# Shaping a minibinder against arsenate reductase

The site on arsenate reductase from *Croceibacter atlanticus* poses a problem of mixed chemistry. Nonpolar side chains on its helices lie beside loops carrying polar and charged groups. A binder gains by covering nonpolar surface, but pays for any polar group it takes out of water and leaves without a partner.

Target sequence: MGVIAQDNKQMNFYYSEDSSIAKQALGYLEASDKKIQLININETKLTGTQWAELSQGVGTTIDGLISKDHPSAKDVIKDGDFDEHDWIDILNNCPQVFEYPVAMNGSSFLLVKTPSDILKFYGVDSPALNKPKLGEEQDTKPASKNDNYIE

Starting minibinder, 91 residues: SYYNYMAAKELVAKAREILKEDPGALLRPYELVEKMRDAFEEYGFSEEEMKFVAVHITFFVEEYGGGEENIELFLEQFPDFLMLLLELINQ

Folding the sequences together gives this model.
Amino acid sequence: MGVIAQDNKQMNFYYSEDSSIAKQALGYLEASDKKIQLININETKLTGTQWAELSQGVGTTIDGLISKDHPSAKDVIKDGDFDEHDWIDILNNCPQVFEYPVAMNGSSFLLVKTPSDILKFYGVDSPALNKPKLGEEQDTKPASKNDNYIE
Amino acid sequence: SYYNYMAAKELVAKAREILKEDPGALLRPYELVEKMRDAFEEYGFSEEEMKFVAVHITFFVEEYGGGEENIELFLEQFPDFLMLLLELINQ
């Protein structure tokens, strides 16, 4: 396990601050009471192993995380014969091409194309992390208002 | 589910009523949501879900505008978001 997925209950959100999709998803995450680690790739360069884990988690290649038509990068990309190391360098040095954030919830990953999808993905009403009836009902009881409600 | 559909329909009807009397409320999402508080609480929305509604309306306004001419488009799209939240509440 890389640094990203060492704890199966860990909730991380990887994004570029330049992405409008990310800005909208962050609006929901900031309104949420959930503890989600926000990782701004404009401020933190990810390792090649971390980029590989994100791409594999969402079921694509590293270059599949890149918006190749982005004005900041399309002249560089259009004529390139790039390998995986080149794509990692592009992501780390031109983070605005990372248009679609990657959400992580334990061992599950989501490529966020619709900002509100993070609400279901992080389980806004998840019994494990947001359960108001600690100790009384710890199973997967159906999500009635009372079982998954935070007072 | 049919319950969630009827709940969303009732909440949209309340929003329509408020926006008919005050079209500018679309530009004030937290005020609009506060005016709907009793209706939201009747259907199990917590403070967190009500904040998500206000965030949703903010994004609608950013994408389409908050003028009176956009109210019907908002009301057409609003039930889908409400259904998402109701499904999370009632899982």

All structures and binding effects here are computed rather than measured, and could be mistaken. Each design makes one substitution in the current lead, the best sequence so far, and is compared with it.

## The helical binding face

The first design changes Lys51 to Ile on binder helix 4, and predicted affinity falls sharply. Lys51 only grazes target Ala31, yet the Ile variant has no reliable placement on the target. So slight a contact does not explain the loss, although the missing positive charge may matter.

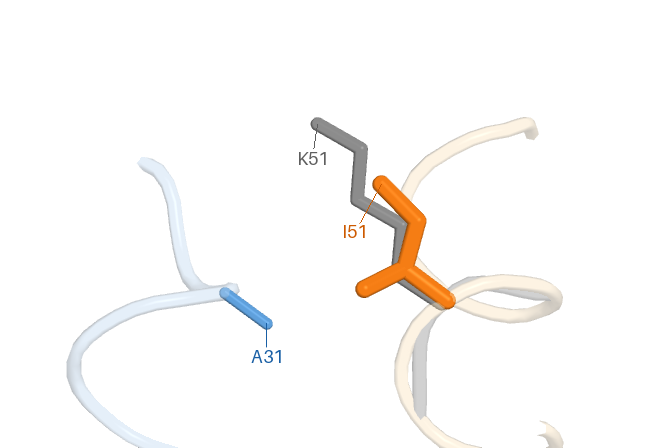
Lys51 to Ile near target Ala31, with the old side chain gray, the new one orange and the target blue. The close-ups each come from a single predicted structure, whose polar contacts are dashed; only those that persist from model to model count as bonds in the text.

For Phe52 to Tyr, one position along, the computed result is weaker binding. Phe52 nestles among target Tyr28, Ala31, Ser32, Leu119 and Val124. Tyr gains a hydrogen bond to Ser32 but loses Tyr28 and Val124, and as the binder moves, its Glu48 loses a hydrogen bond to the backbone of target Asp33. The hydroxyl seems to cost more than it earns in these largely nonpolar surroundings.

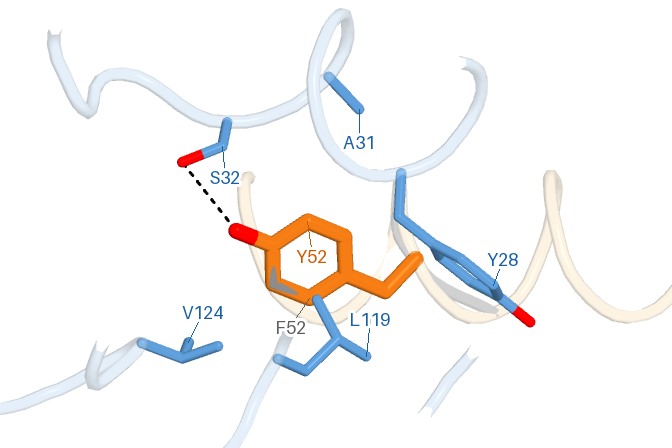
Phe52 to Tyr among target Tyr28, Ala31, Ser32, Leu119 and Val124.

On helix 5, the Phe81 to Leu variant is predicted to perform far worse than the current lead. Phe81 rests against target Tyr28, Ser116 and Leu119, whereas Leu yields no convincing complex. Leu is also hydrophobic, so the size or flat shape of the ring probably matters.

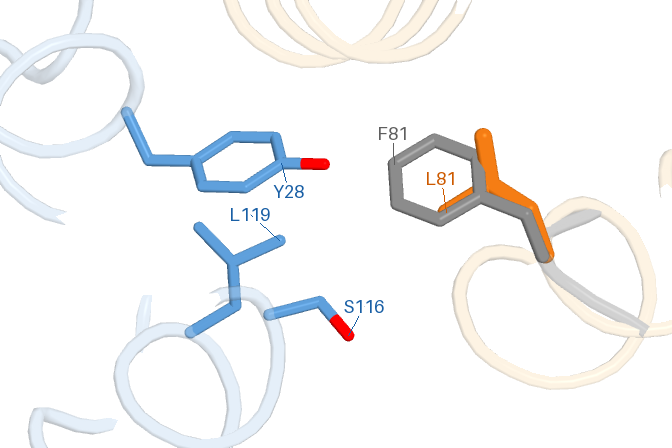
Phe81 to Leu beside target Tyr28, Ser116 and Leu119.

## Around the target's Ser32 and Asp33

Lys51 to Arg greatly improves predicted binding. Where Lys hardly reaches the target, Arg donates a hydrogen bond to the backbone of target Ala31 and forms a salt bridge with Asp33. The binder resettles, bringing its Glu48 against Asp33 too. Arginine's broad, charged guanidinium group can serve several acceptors at once, which likely explains the gain. This design becomes the current lead.

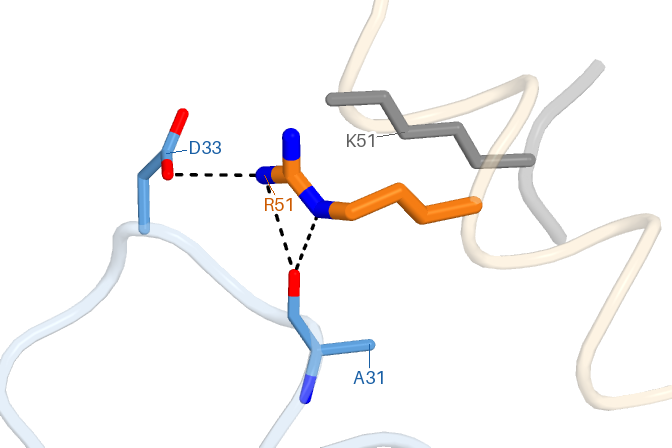
Lys51 to Arg with target Ala31 and Asp33.

With Arg51 to Met, modelled affinity drops steeply. No dependable bound arrangement emerges, and Met can reproduce neither of arginine's polar links to target Ala31 and Asp33. A long, flexible side chain is apparently not enough.

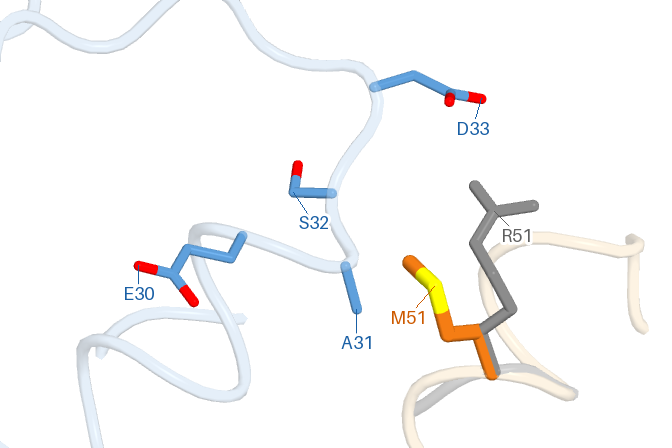
Arg51 to Met beside target Glu30, Ala31, Ser32 and Asp33.

Much weaker binding is computed for Glu48 to Tyr, a turn earlier on helix 4. Glu48 lies against target Ser32 and Asp33, hydrogen bonding to the serine and to the aspartate's backbone. Tyr removes the close approach of two negative charges, but leaves the binder's position uncertain. The carboxylate's hydrogen bonds may outweigh that repulsion, or the ring may be too bulky.

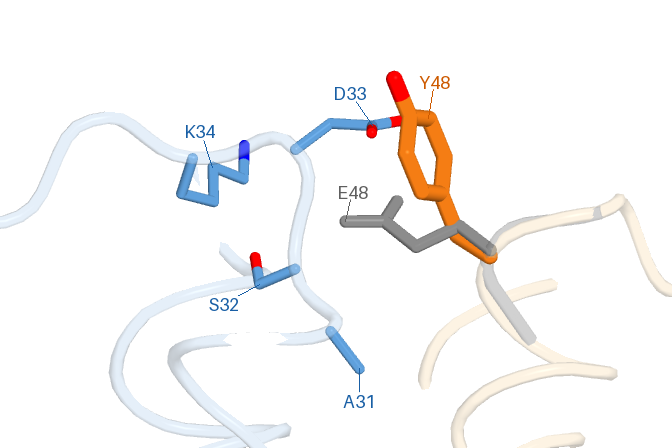
Glu48 to Tyr beside target Ala31, Ser32, Asp33 and Lys34.

The Arg51 to Tyr variant is expected to bind far less well than the current lead. Arginine's contacts with target Ala31 and Asp33 give way to a complex that cannot be modelled with confidence. Tyr can donate a hydrogen bond but is neutral, which again points to a need for positive charge.

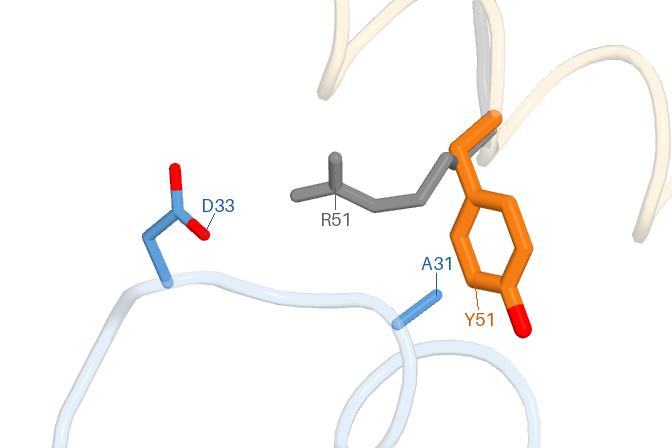
Arg51 to Tyr with target Ala31 and Asp33.

## Binder helices 5 and 1

Leu84 to Met has essentially no effect on predicted binding. Leu84, on helix 5, touches target Ser116 and Lys120, while Met meets Leu119 as the binder adjusts. One modest packing contact appears to replace another, and the current lead keeps Leu.

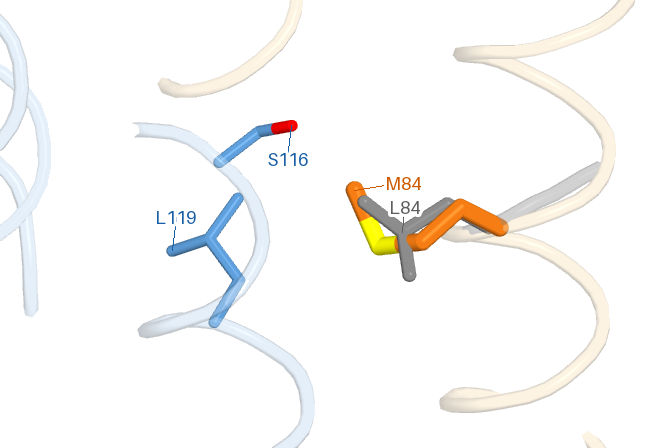
Leu84 to Met near target Ser116 and Leu119.

The next design takes Phe81 to Tyr, and predicted affinity is much lower. Phe sits against target Tyr28, Ser116 and Leu119, but no trustworthy fit is found for Tyr. The hydroxyl may crowd the site or be buried without a partner. Together with the Leu result, this suggests a preference for a plain aromatic ring.

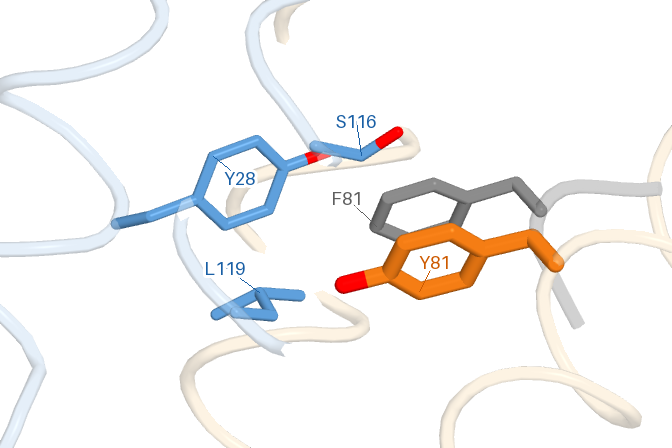
Phe81 to Tyr among target Tyr28, Ser116 and Leu119.

For Tyr2 to Asn, on helix 1, computed binding is about the same. Tyr2 only brushes target Tyr149, and Asn makes no lasting contact in the shifted complex. There seems to be little here to lose, and the substitution is not carried forward.

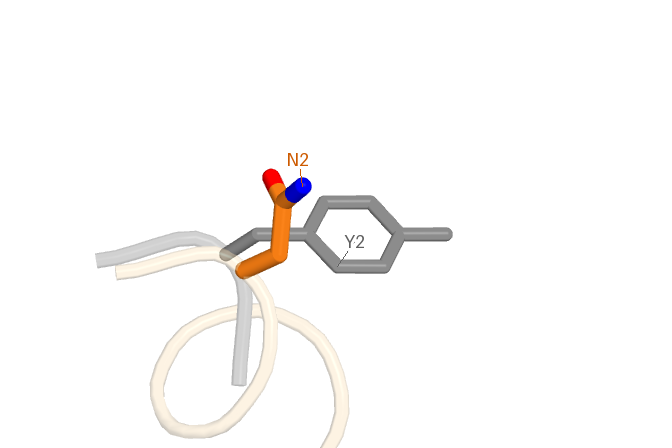
Tyr2 to Asn, with no target residue close enough to be drawn.

## Along binder helix 4

The Phe59 to Asn variant is predicted to outperform the current lead. Phe59 lies on target Gln24 and Tyr28. Asn gives up Tyr28 but stays against Gln24 and hydrogen bonds to its backbone. The binder also moves, and its Phe52 picks up target Tyr122. A small amide may suit this more polar spot, though the repositioning could also contribute. Asn59 joins Arg51 in the current lead.

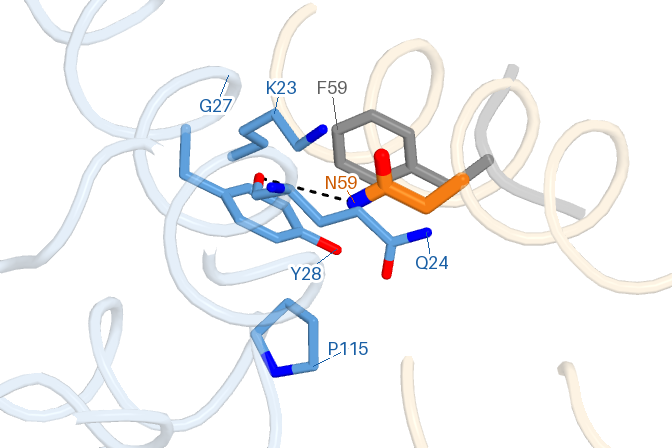
Phe59 to Asn with target Lys23, Gln24, Gly27, Tyr28 and Pro115.

Arg51 to Val greatly weakens modelled binding. Val merely skims target Ala31, with neither the backbone hydrogen bond nor the salt bridge to Asp33. In the altered complex, binder Glu48 also loses its packing against target Ser32 and Asp33. Short and neutral, Val appears to lack both the reach and the charge for this loop.

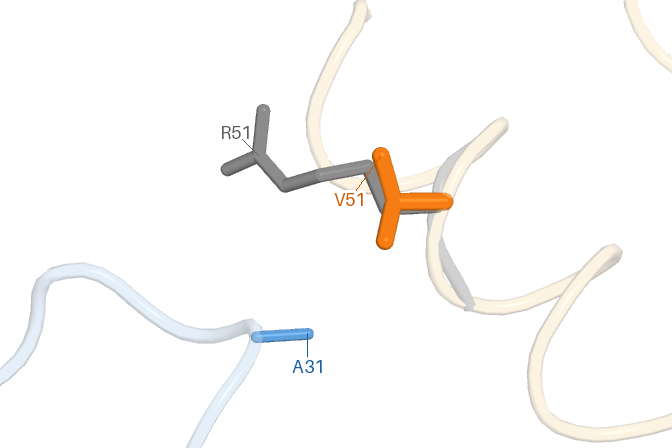
Arg51 to Val near target Ala31.

On changing Phe52 to Glu, expected affinity falls a long way. Phe52 now contacts target Tyr28, Ala31, Ser32, Leu119 and Tyr122, while Glu gives no well-defined binding mode. Stripping water from a carboxylate to place it among these residues is probably too costly.

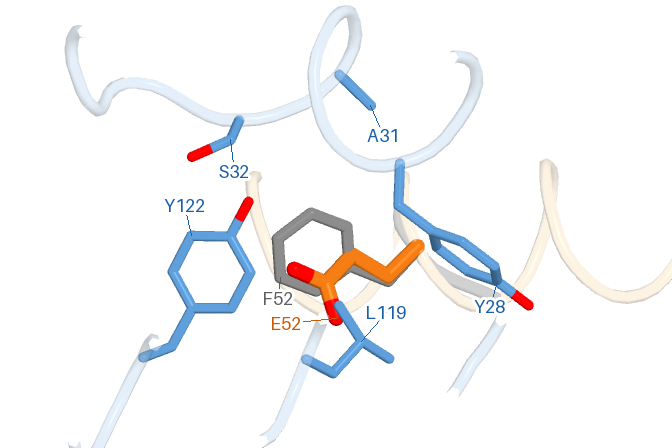
Phe52 to Glu among target Tyr28, Ala31, Ser32, Leu119 and Tyr122.

The calculation for Phe52 to Gln gives far weaker binding. Gln keeps target Tyr28 and Leu119 and hydrogen bonds to the Tyr28 backbone, but loses Ala31, Ser32 and Tyr122. The binder shifts so that its His56 meets Tyr28, and its Glu48 loses the hydrogen bond to the target's Asp33 backbone. As with Tyr at this position, a new hydrogen bond does not seem to repay the lost packing.

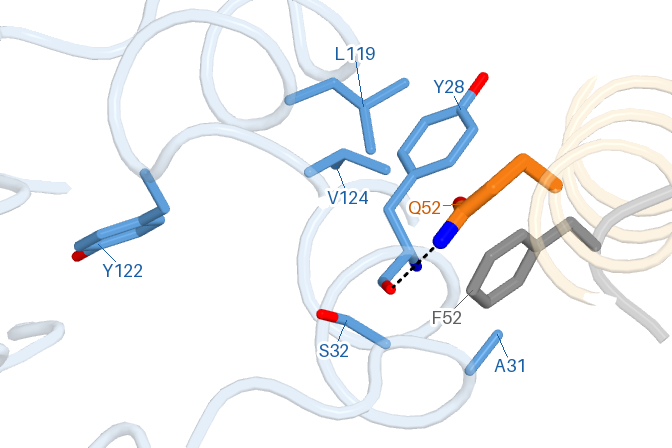
Phe52 to Gln among target Tyr28, Ala31, Ser32, Leu119, Tyr122 and Val124.

Against the target, the Glu49 to Tyr variant is predicted to do better than the current lead. Glu49 has no persistent partner, whereas Tyr lies against target loop residues Val124 and Asp125. With the accompanying movement, binder Phe52 trades target Tyr122 for Val124, and binder Leu84 loses a contact with target Leu119. The ring plausibly extends the covered surface, and removing a negative charge near Asp125 may help. The substitution is kept.

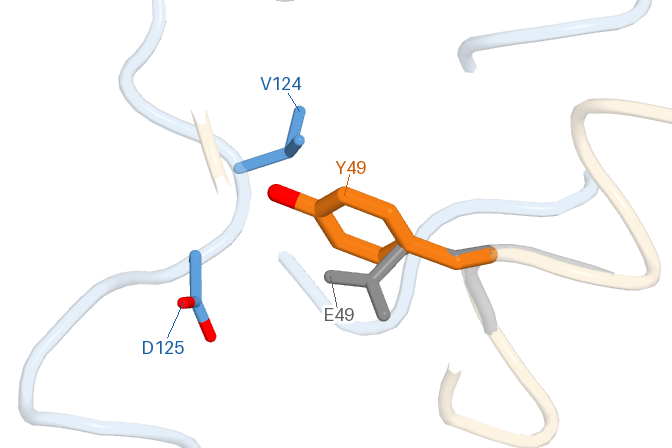
Glu49 to Tyr with target Val124 and Asp125.

## The whole interface

The best design overall combines Lys51 to Arg, Phe59 to Asn and Glu49 to Tyr. It is predicted to bind far better than the start, with a confidently modelled interface.

Final sequence: SYYNYMAAKELVAKAREILKEDPGALLRPYELVEKMRDAFEEYGFSEEYMRFVAVHITNFVEEYGGGEENIELFLEQFPDFLMLLLELINQ

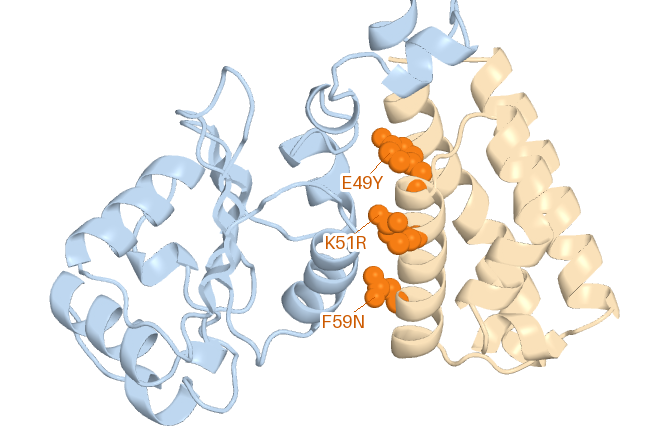
The final complex, with the target pale blue, the binder pale orange and the side chains that differ from the start as orange spheres.

The predictions favor a nonpolar center built on binder Phe52 and Phe81, both against target Tyr28 and Leu119. Binder Val55 adds packing on target Gly27 and Tyr28, and binder Leu88 on target Leu119 and Lys120, though neither is varied here.

Around that center, they favor Arg at binder position 51, the largest single gain, to link the target's Ala31 backbone and Asp33. They also favor Glu48 for hydrogen bonds to target Ser32 and the Asp33 backbone, a small amide at 59 for the target's Gln24 backbone, and Tyr at 49 to cover target Val124 and Asp125. Binder positions 2 and 84 each tolerate the one substitution tried.

The changes to avoid, on these predictions, are neutral side chains at 51, Tyr at 48, a smaller aliphatic residue at 81, and polar groups at 52 or 81, even a single added hydroxyl.